Engineer: The target is an XRE-family transcriptional regulator from Terriglobia. Its binding site is mostly helical, with several loops, and mixes hydrophobic and acidic side chains.

Target sequence: MGLTATADIDQEKYGKLLAKTLPKIIETDEEFDRMAALLEELTIPERELTPEEDALANLIEKLVVDYDDRYYAIPDAKPHEMVKFLMEQRDLKQADLVPVLGSRAQVSDLVNGKRGISKAQARKLAEFFGVSVELFI

Starting minibinder, 65 residues: MSRKFKEKDVKVIYKLGDSLEEFVKGDKELIKKVIEFLENGVKKVPNHKKVILLKEIRELKKLLR

Analyst: All structures and outcomes here come from computation, with no affinity measured. Each variant is compared with the template, the best design so far. Replaced residues are the binder's, and the partners they contact are the target's.

Engineer: Take R3→K with F37→I. R3 forms a salt bridge with target E88, and F37 rests on F85. Is it true that this variant binds more poorly?

Analyst: No, predicted binding is comparable, and the template stays. K3 has no stable partner and I37 only grazes Q89, so neither original contact seems essential.

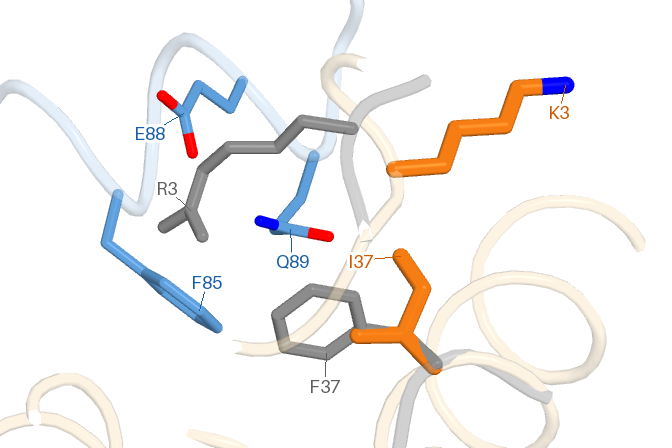
R3→K and F37→I near target F85, E88 and Q89, with old side chains gray, new ones orange and target residues blue. Throughout, dashed lines are the polar contacts of just the one model drawn; only those that persist from model to model count as bonds in the text.

Engineer: How do F23→I and K55→L alter recognition? F23, in helix 2, nestles among target L86, Q89, R90, F129 and V131, while K55 touches E61.

Analyst: Predicted recognition worsens. L55 adds V65, but I23 keeps only L86 and V131. Isoleucine probably cannot fill the space the ring occupies.

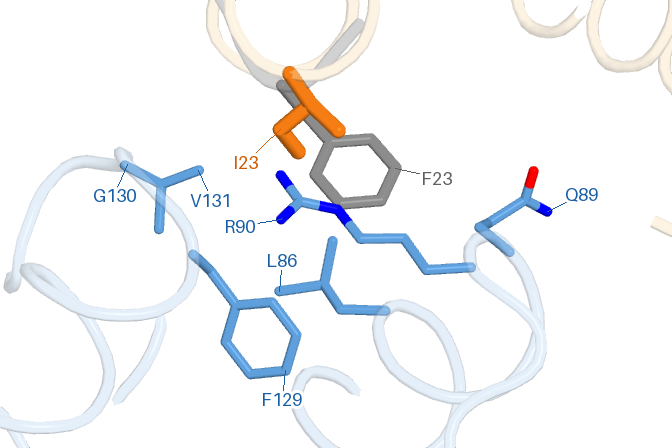
F23→I beside target L86, F129 and V131.

Engineer: F23→L changes that ring again, while K50→E replaces a lysine paired with target E40. Does the binder become less sticky?

Analyst: Yes, less sticky in the prediction. L23 reaches only V131, and E50 puts a negative charge beside E40. Lost packing and repulsion may both contribute.

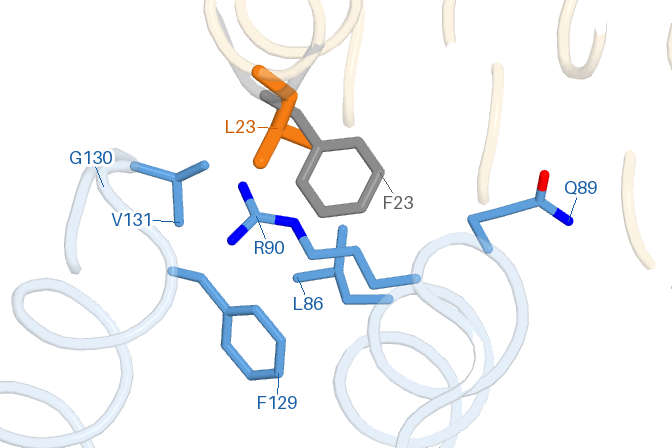
F23→L beside target L86, F129 and V131.

Engineer: Is M1→S with S19→D deleterious? M1 has no stable partner, and S19 lies against target V131.

Analyst: No, it is predicted to be advantageous and becomes the template. The S1 backbone hydrogen-bonds to D91. D19 keeps V131, adds L135 and hydrogen-bonds to both backbone and side chain of S132. Its carboxylate plausibly anchors helix 2, though either replacement could contribute.

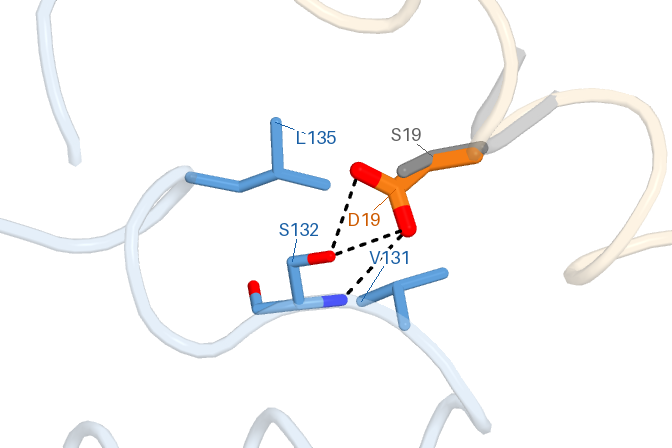
S19→D beside target V131, S132 and L135.

Engineer: What is the effect of K11→L with E22→T? K11 lies along target P75 and A77 and pairs with E81, while E22 brushes G130.

Analyst: Predicted recognition suffers. T22 gains a hydrogen bond to the G130 backbone, and L11 keeps the packing, but the salt bridge disappears. Binder K15 also loses A77, suggesting a looser grip on this loop.

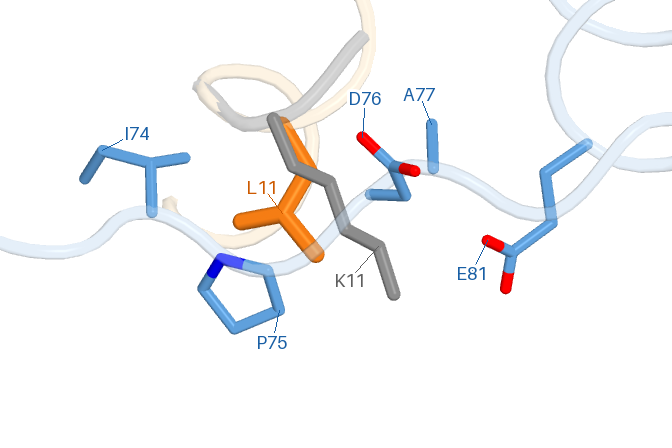
K11→L near target P75, A77 and E81.

Engineer: Could D9→L with F23→T weaken the interaction? D9 skims target F85, and F23 fills the patch around L86 and F129.

Analyst: Yes, the predicted loss is large. L9 settles on F85, and T23 hydrogen-bonds to R90 and the F129 backbone, but packs only against V131. Those polar bonds seem a poor substitute for burying a ring.

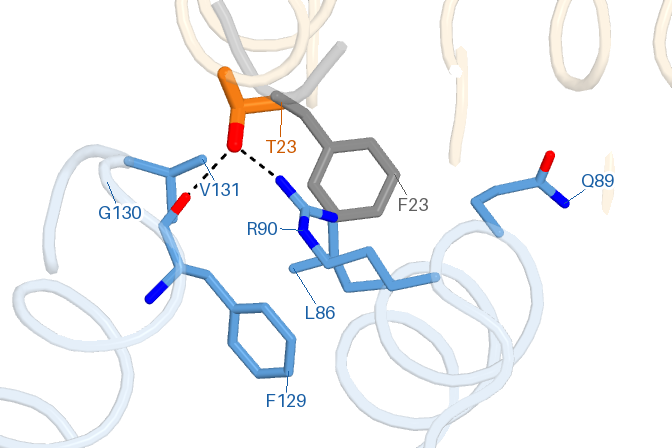
F23→T near target R90, F129 and V131.

Engineer: K15 pairs with target D76, bonds to the A77 backbone and lies against M82 and L135. Does K15→R, together with F23→M at the aromatic position, bind more poorly?

Analyst: Yes, in the model. R15 adds backbone hydrogen bonds to E134, L135 and I137 but gives up D76, while M23 touches only L86. The missing ring may be enough to explain it, so arginine's own effect is unclear.

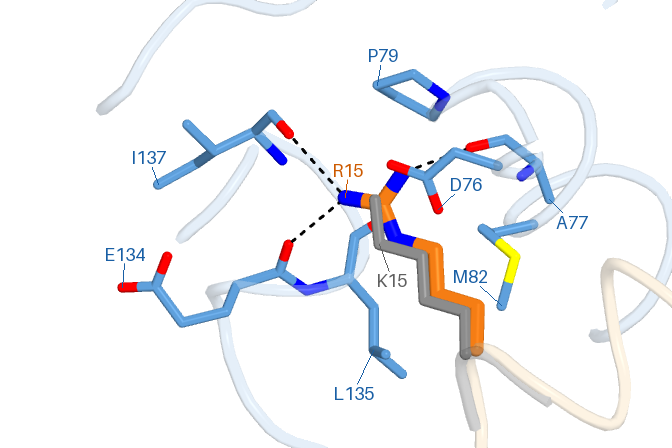
K15→R among target D76, A77, E134, L135 and I137.

Engineer: How do R3→N and V12→I alter recognition? R3 pairs with target E88, and V12 sits on M82 and F85.

Analyst: Predicted recognition is essentially unchanged, so neither is kept. N3 hydrogen-bonds to Q89 instead, and I12 adds E81 to valine's contacts. The E88 salt bridge again looks dispensable.

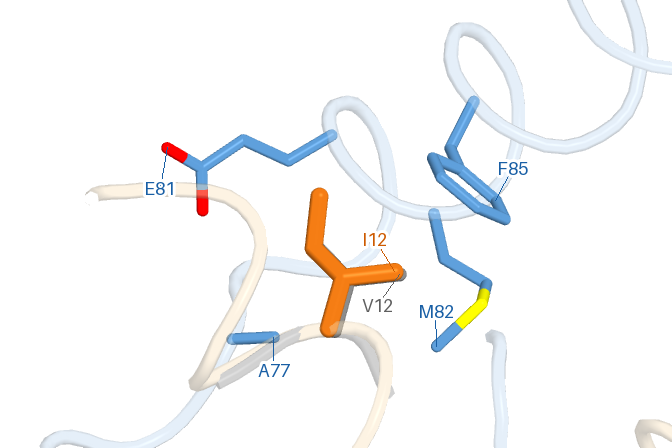
V12→I beside target E81, M82 and F85.

Engineer: With V34→Q and V51→Y, is the binder less sticky? V34 grazes target Q89, while V51, in helix 4, meets F32, V64, V65 and D68.

Analyst: Yes, predicted binding falls. Q34 hydrogen-bonds to Q89, and Y51 keeps its neighbours and bonds to D68. However, binder K33 loses its hold on E88 and Q89, which may offset those gains.

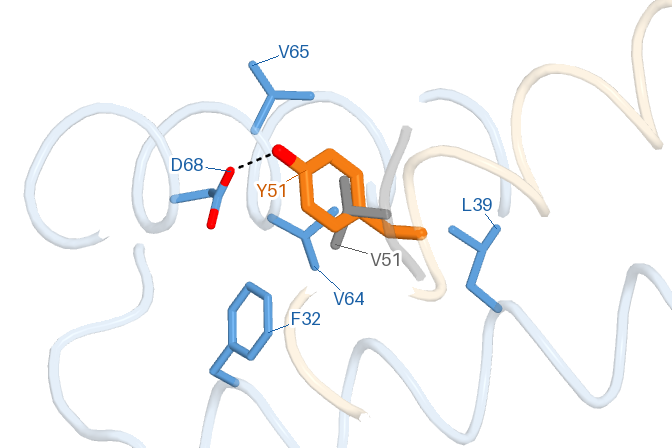
V51→Y among target F32, V64, V65 and D68.

Engineer: Is K11→F with V51→M deleterious? These replace the lysine paired with target E81 and the valine against F32, V64, V65 and D68.

Analyst: Yes, it is predicted to be. F11 adds I74 but cannot form the salt bridge, and M51 trades V65 and D68 for A36. Both hydrophobic replacements at 11 accompany a decline, hinting that the charge matters.

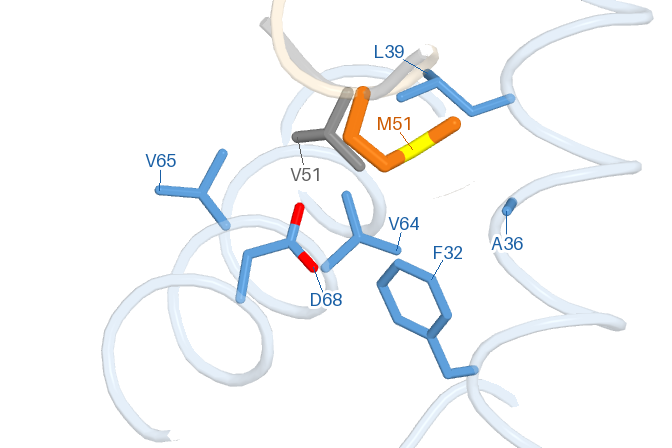
V51→M near target F32, A36 and V64.

Engineer: What effect do D19→I and F37→I have? D19 hydrogen-bonds to target S132, and F37 rests on F85.

Analyst: Recognition suffers in the prediction. I19 touches V131, S132, E134 and L135 but makes no hydrogen bonds, and I37 leaves F85. Since F37→I appears in an earlier neutral variant, the lost S132 bonds are the likelier cause.

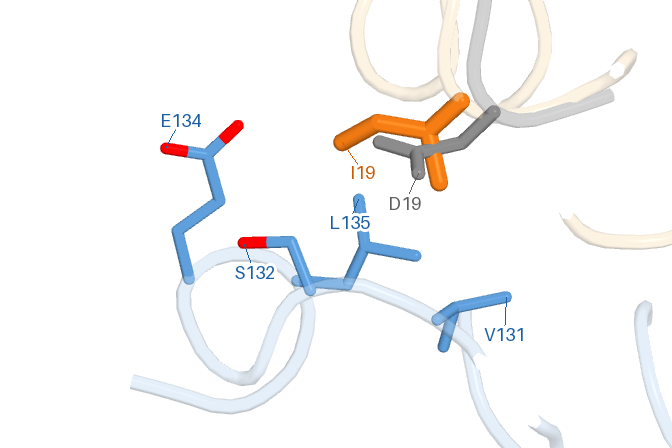
D19→I beside target V131, S132, E134 and L135.

Engineer: Could H48→W with R58→T weaken the interaction? H48 touches target F32 and Y72. R58 lies on T43 and A57, pairs with D54 and E61, and hydrogen-bonds to N58.

Analyst: Yes, it is expected to. W48 swaps F32 for I74, and T58 merely hydrogen-bonds to T43. A short, neutral side chain cannot bridge those acids, which is a plausible cost.

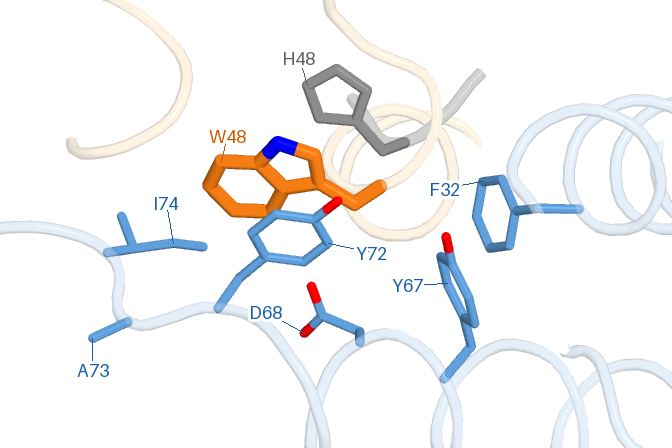
H48→W near target F32, Y72 and I74.

Engineer: L16 sits against target M82, F85 and L86, and E22 brushes G130. Does L16→D with E22→Q bind more poorly?

Analyst: Yes, far more poorly by prediction. Neither new residue holds a contact, and binder K11 and K15 lose their salt bridges. Burying a carboxylate on a hydrophobic patch is costly, and probably unseats helix 1.

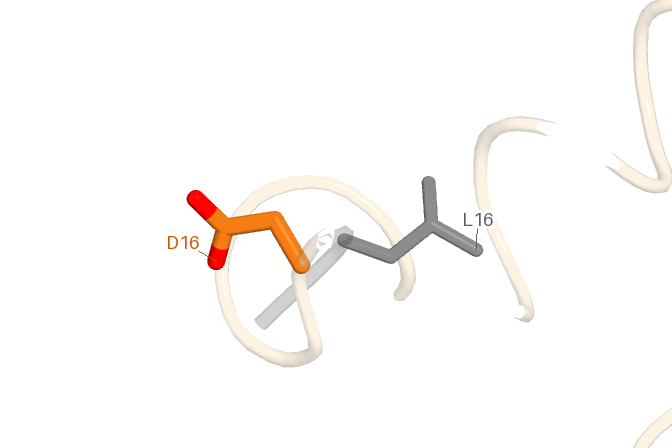
L16→D with the old binder laid onto the new pose, and no target residue close enough to draw.

Engineer: How do K33→R and V34→M alter recognition? K33, in helix 3, bonds to the backbone of target E88 and Q89 and pairs with D91, while V34 grazes Q89.

Analyst: Predicted recognition improves, and this becomes the template. M34 lies against Q89, and binder I52 gains I74, yet R33 only brushes Q89 and D91. Methionine's reach may help, but the contacts do not fully explain the gain.

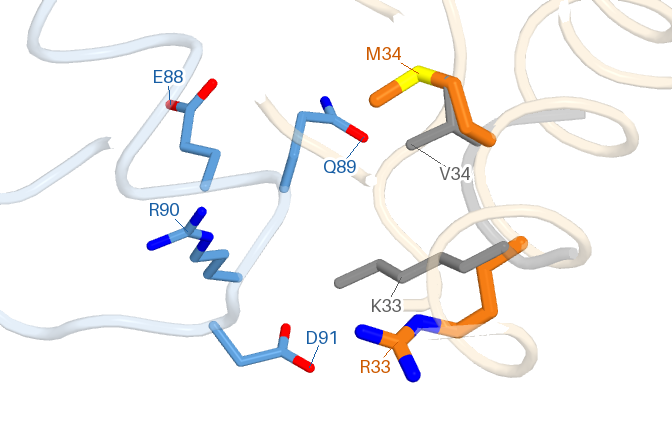
K33→R and V34→M near target E88, Q89 and D91.

Engineer: Does V12→F with K49→E make it less sticky? V12 sits on target M82 and F85, and K49 has no stable partner.

Analyst: No, it is modelled as about equally sticky, so the template stays. F12 adds A77 and E81, and E49 stays free. Binder K15 loses its bonds to D76 and A77, perhaps cancelling the extra packing.

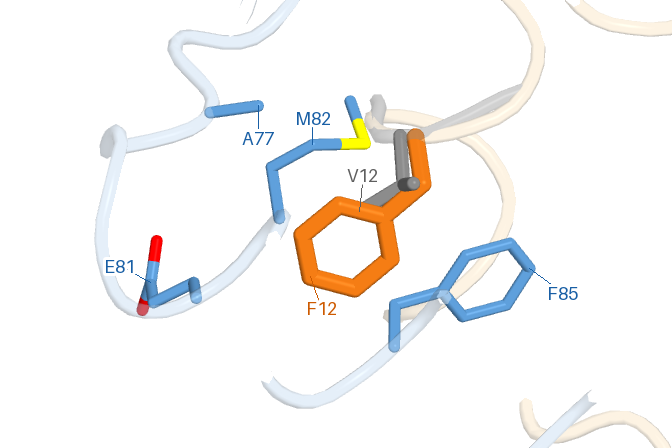
V12→F among target A77, E81, M82 and F85.

Engineer: Is K15→L with F37→L deleterious? K15 holds target D76 and A77 and lies against M82 and L135, while F37 rests on F85.

Analyst: Yes, severely so in the prediction. L37 keeps F85, but L15 retains only M82 and L135. Leucine apparently mimics the lysine's hydrocarbon stem while missing the charged tip that grips the loop.

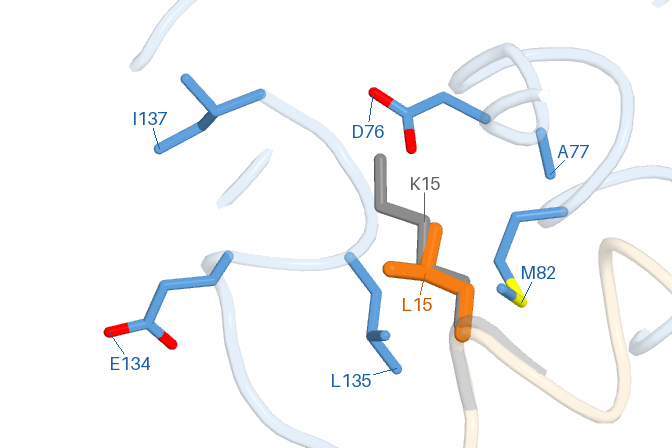
K15→L near target D76, A77, M82 and L135.

Engineer: What is the effect of V12→F with Y14→K? V12 touches target M82 and F85, and Y14 touches I74.

Analyst: Predicted recognition looks much the same. F12 again spreads onto A77 and E81, and K14 keeps I74 while pairing with D69. Binder K11 loses P75 and K15 its A77 bond, so gains and losses may balance.

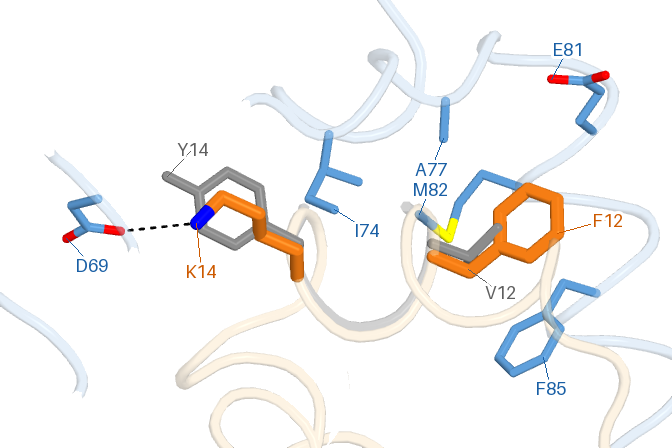
V12→F and Y14→K near target D69, I74, M82 and F85.

Engineer: Could that same V12→F weaken the interaction alongside E59→N? E59 sits near the like charge of target E61.

Analyst: Unlikely; predicted binding stays similar. F12 makes the same contacts, and N59 has no stable partner. Removing the like charge brings no evident benefit, so any repulsion is probably mild.

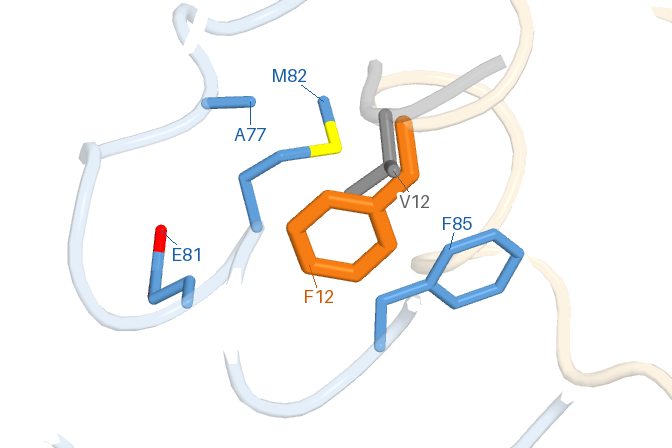
V12→F beside target A77, E81, M82 and F85.

Engineer: And does V12→F with R65→Q bind more poorly? R65, the binder's terminal residue, pairs with target D54.

Analyst: No, computed binding is comparable, and the template stays. F12 packs as before, while Q65 lets go of D54. That salt bridge seems peripheral, as is common at a flexible chain end.

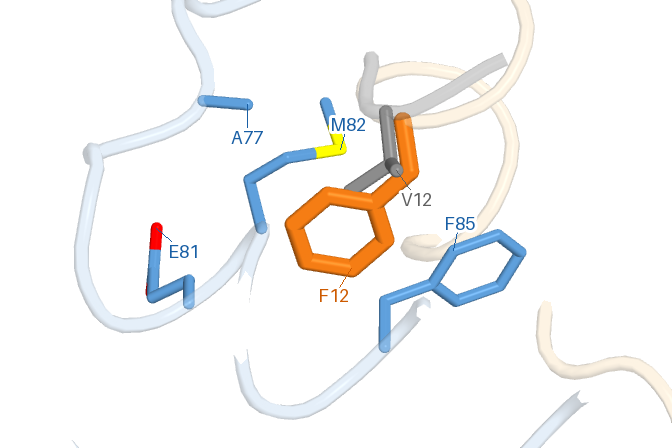
V12→F against target A77, E81, M82 and F85.

Engineer: Which design is best overall?

Analyst: The one carrying M1→S, S19→D, K33→R and V34→M. It is predicted to bind better than the start, with a confidently modelled interface.

Final sequence: SSRKFKEKDVKVIYKLGDDLEEFVKGDKELIKRMIEFLENGVKKVPNHKKVILLKEIRELKKLLR

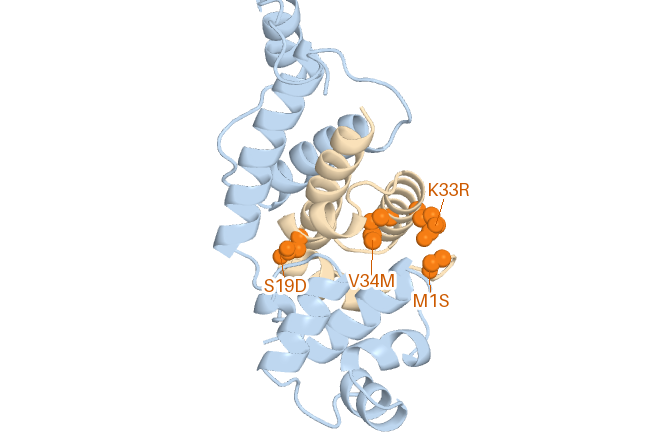
The whole final complex, with the target pale blue, the binder pale orange and side chains that differ from the start as orange spheres.

Engineer: What does this target want from a binder?

Analyst: With replacements always paired, individual roles are inferences. The predictions favor hydrophobic L16 against target M82, F85 and L86, and aromatic F23 among L86, F129 and V131. Around that core, they favor lysines at binder 11 and 15 for target E81 and D76, and aspartate at 19 for S132. On helix 4, they lean toward compact V51 against target F32 and V64, and long, positive R58 reaching E61. Binder R33 and M34 are favored as a pair.

Binder positions 3, 12, 14, 49, 59 and 65 appear tolerant of the replacements tried. The predictions argue against a charge at 16, a smaller non-aromatic residue at 23, and purely hydrophobic side chains at 11, 15 or 19.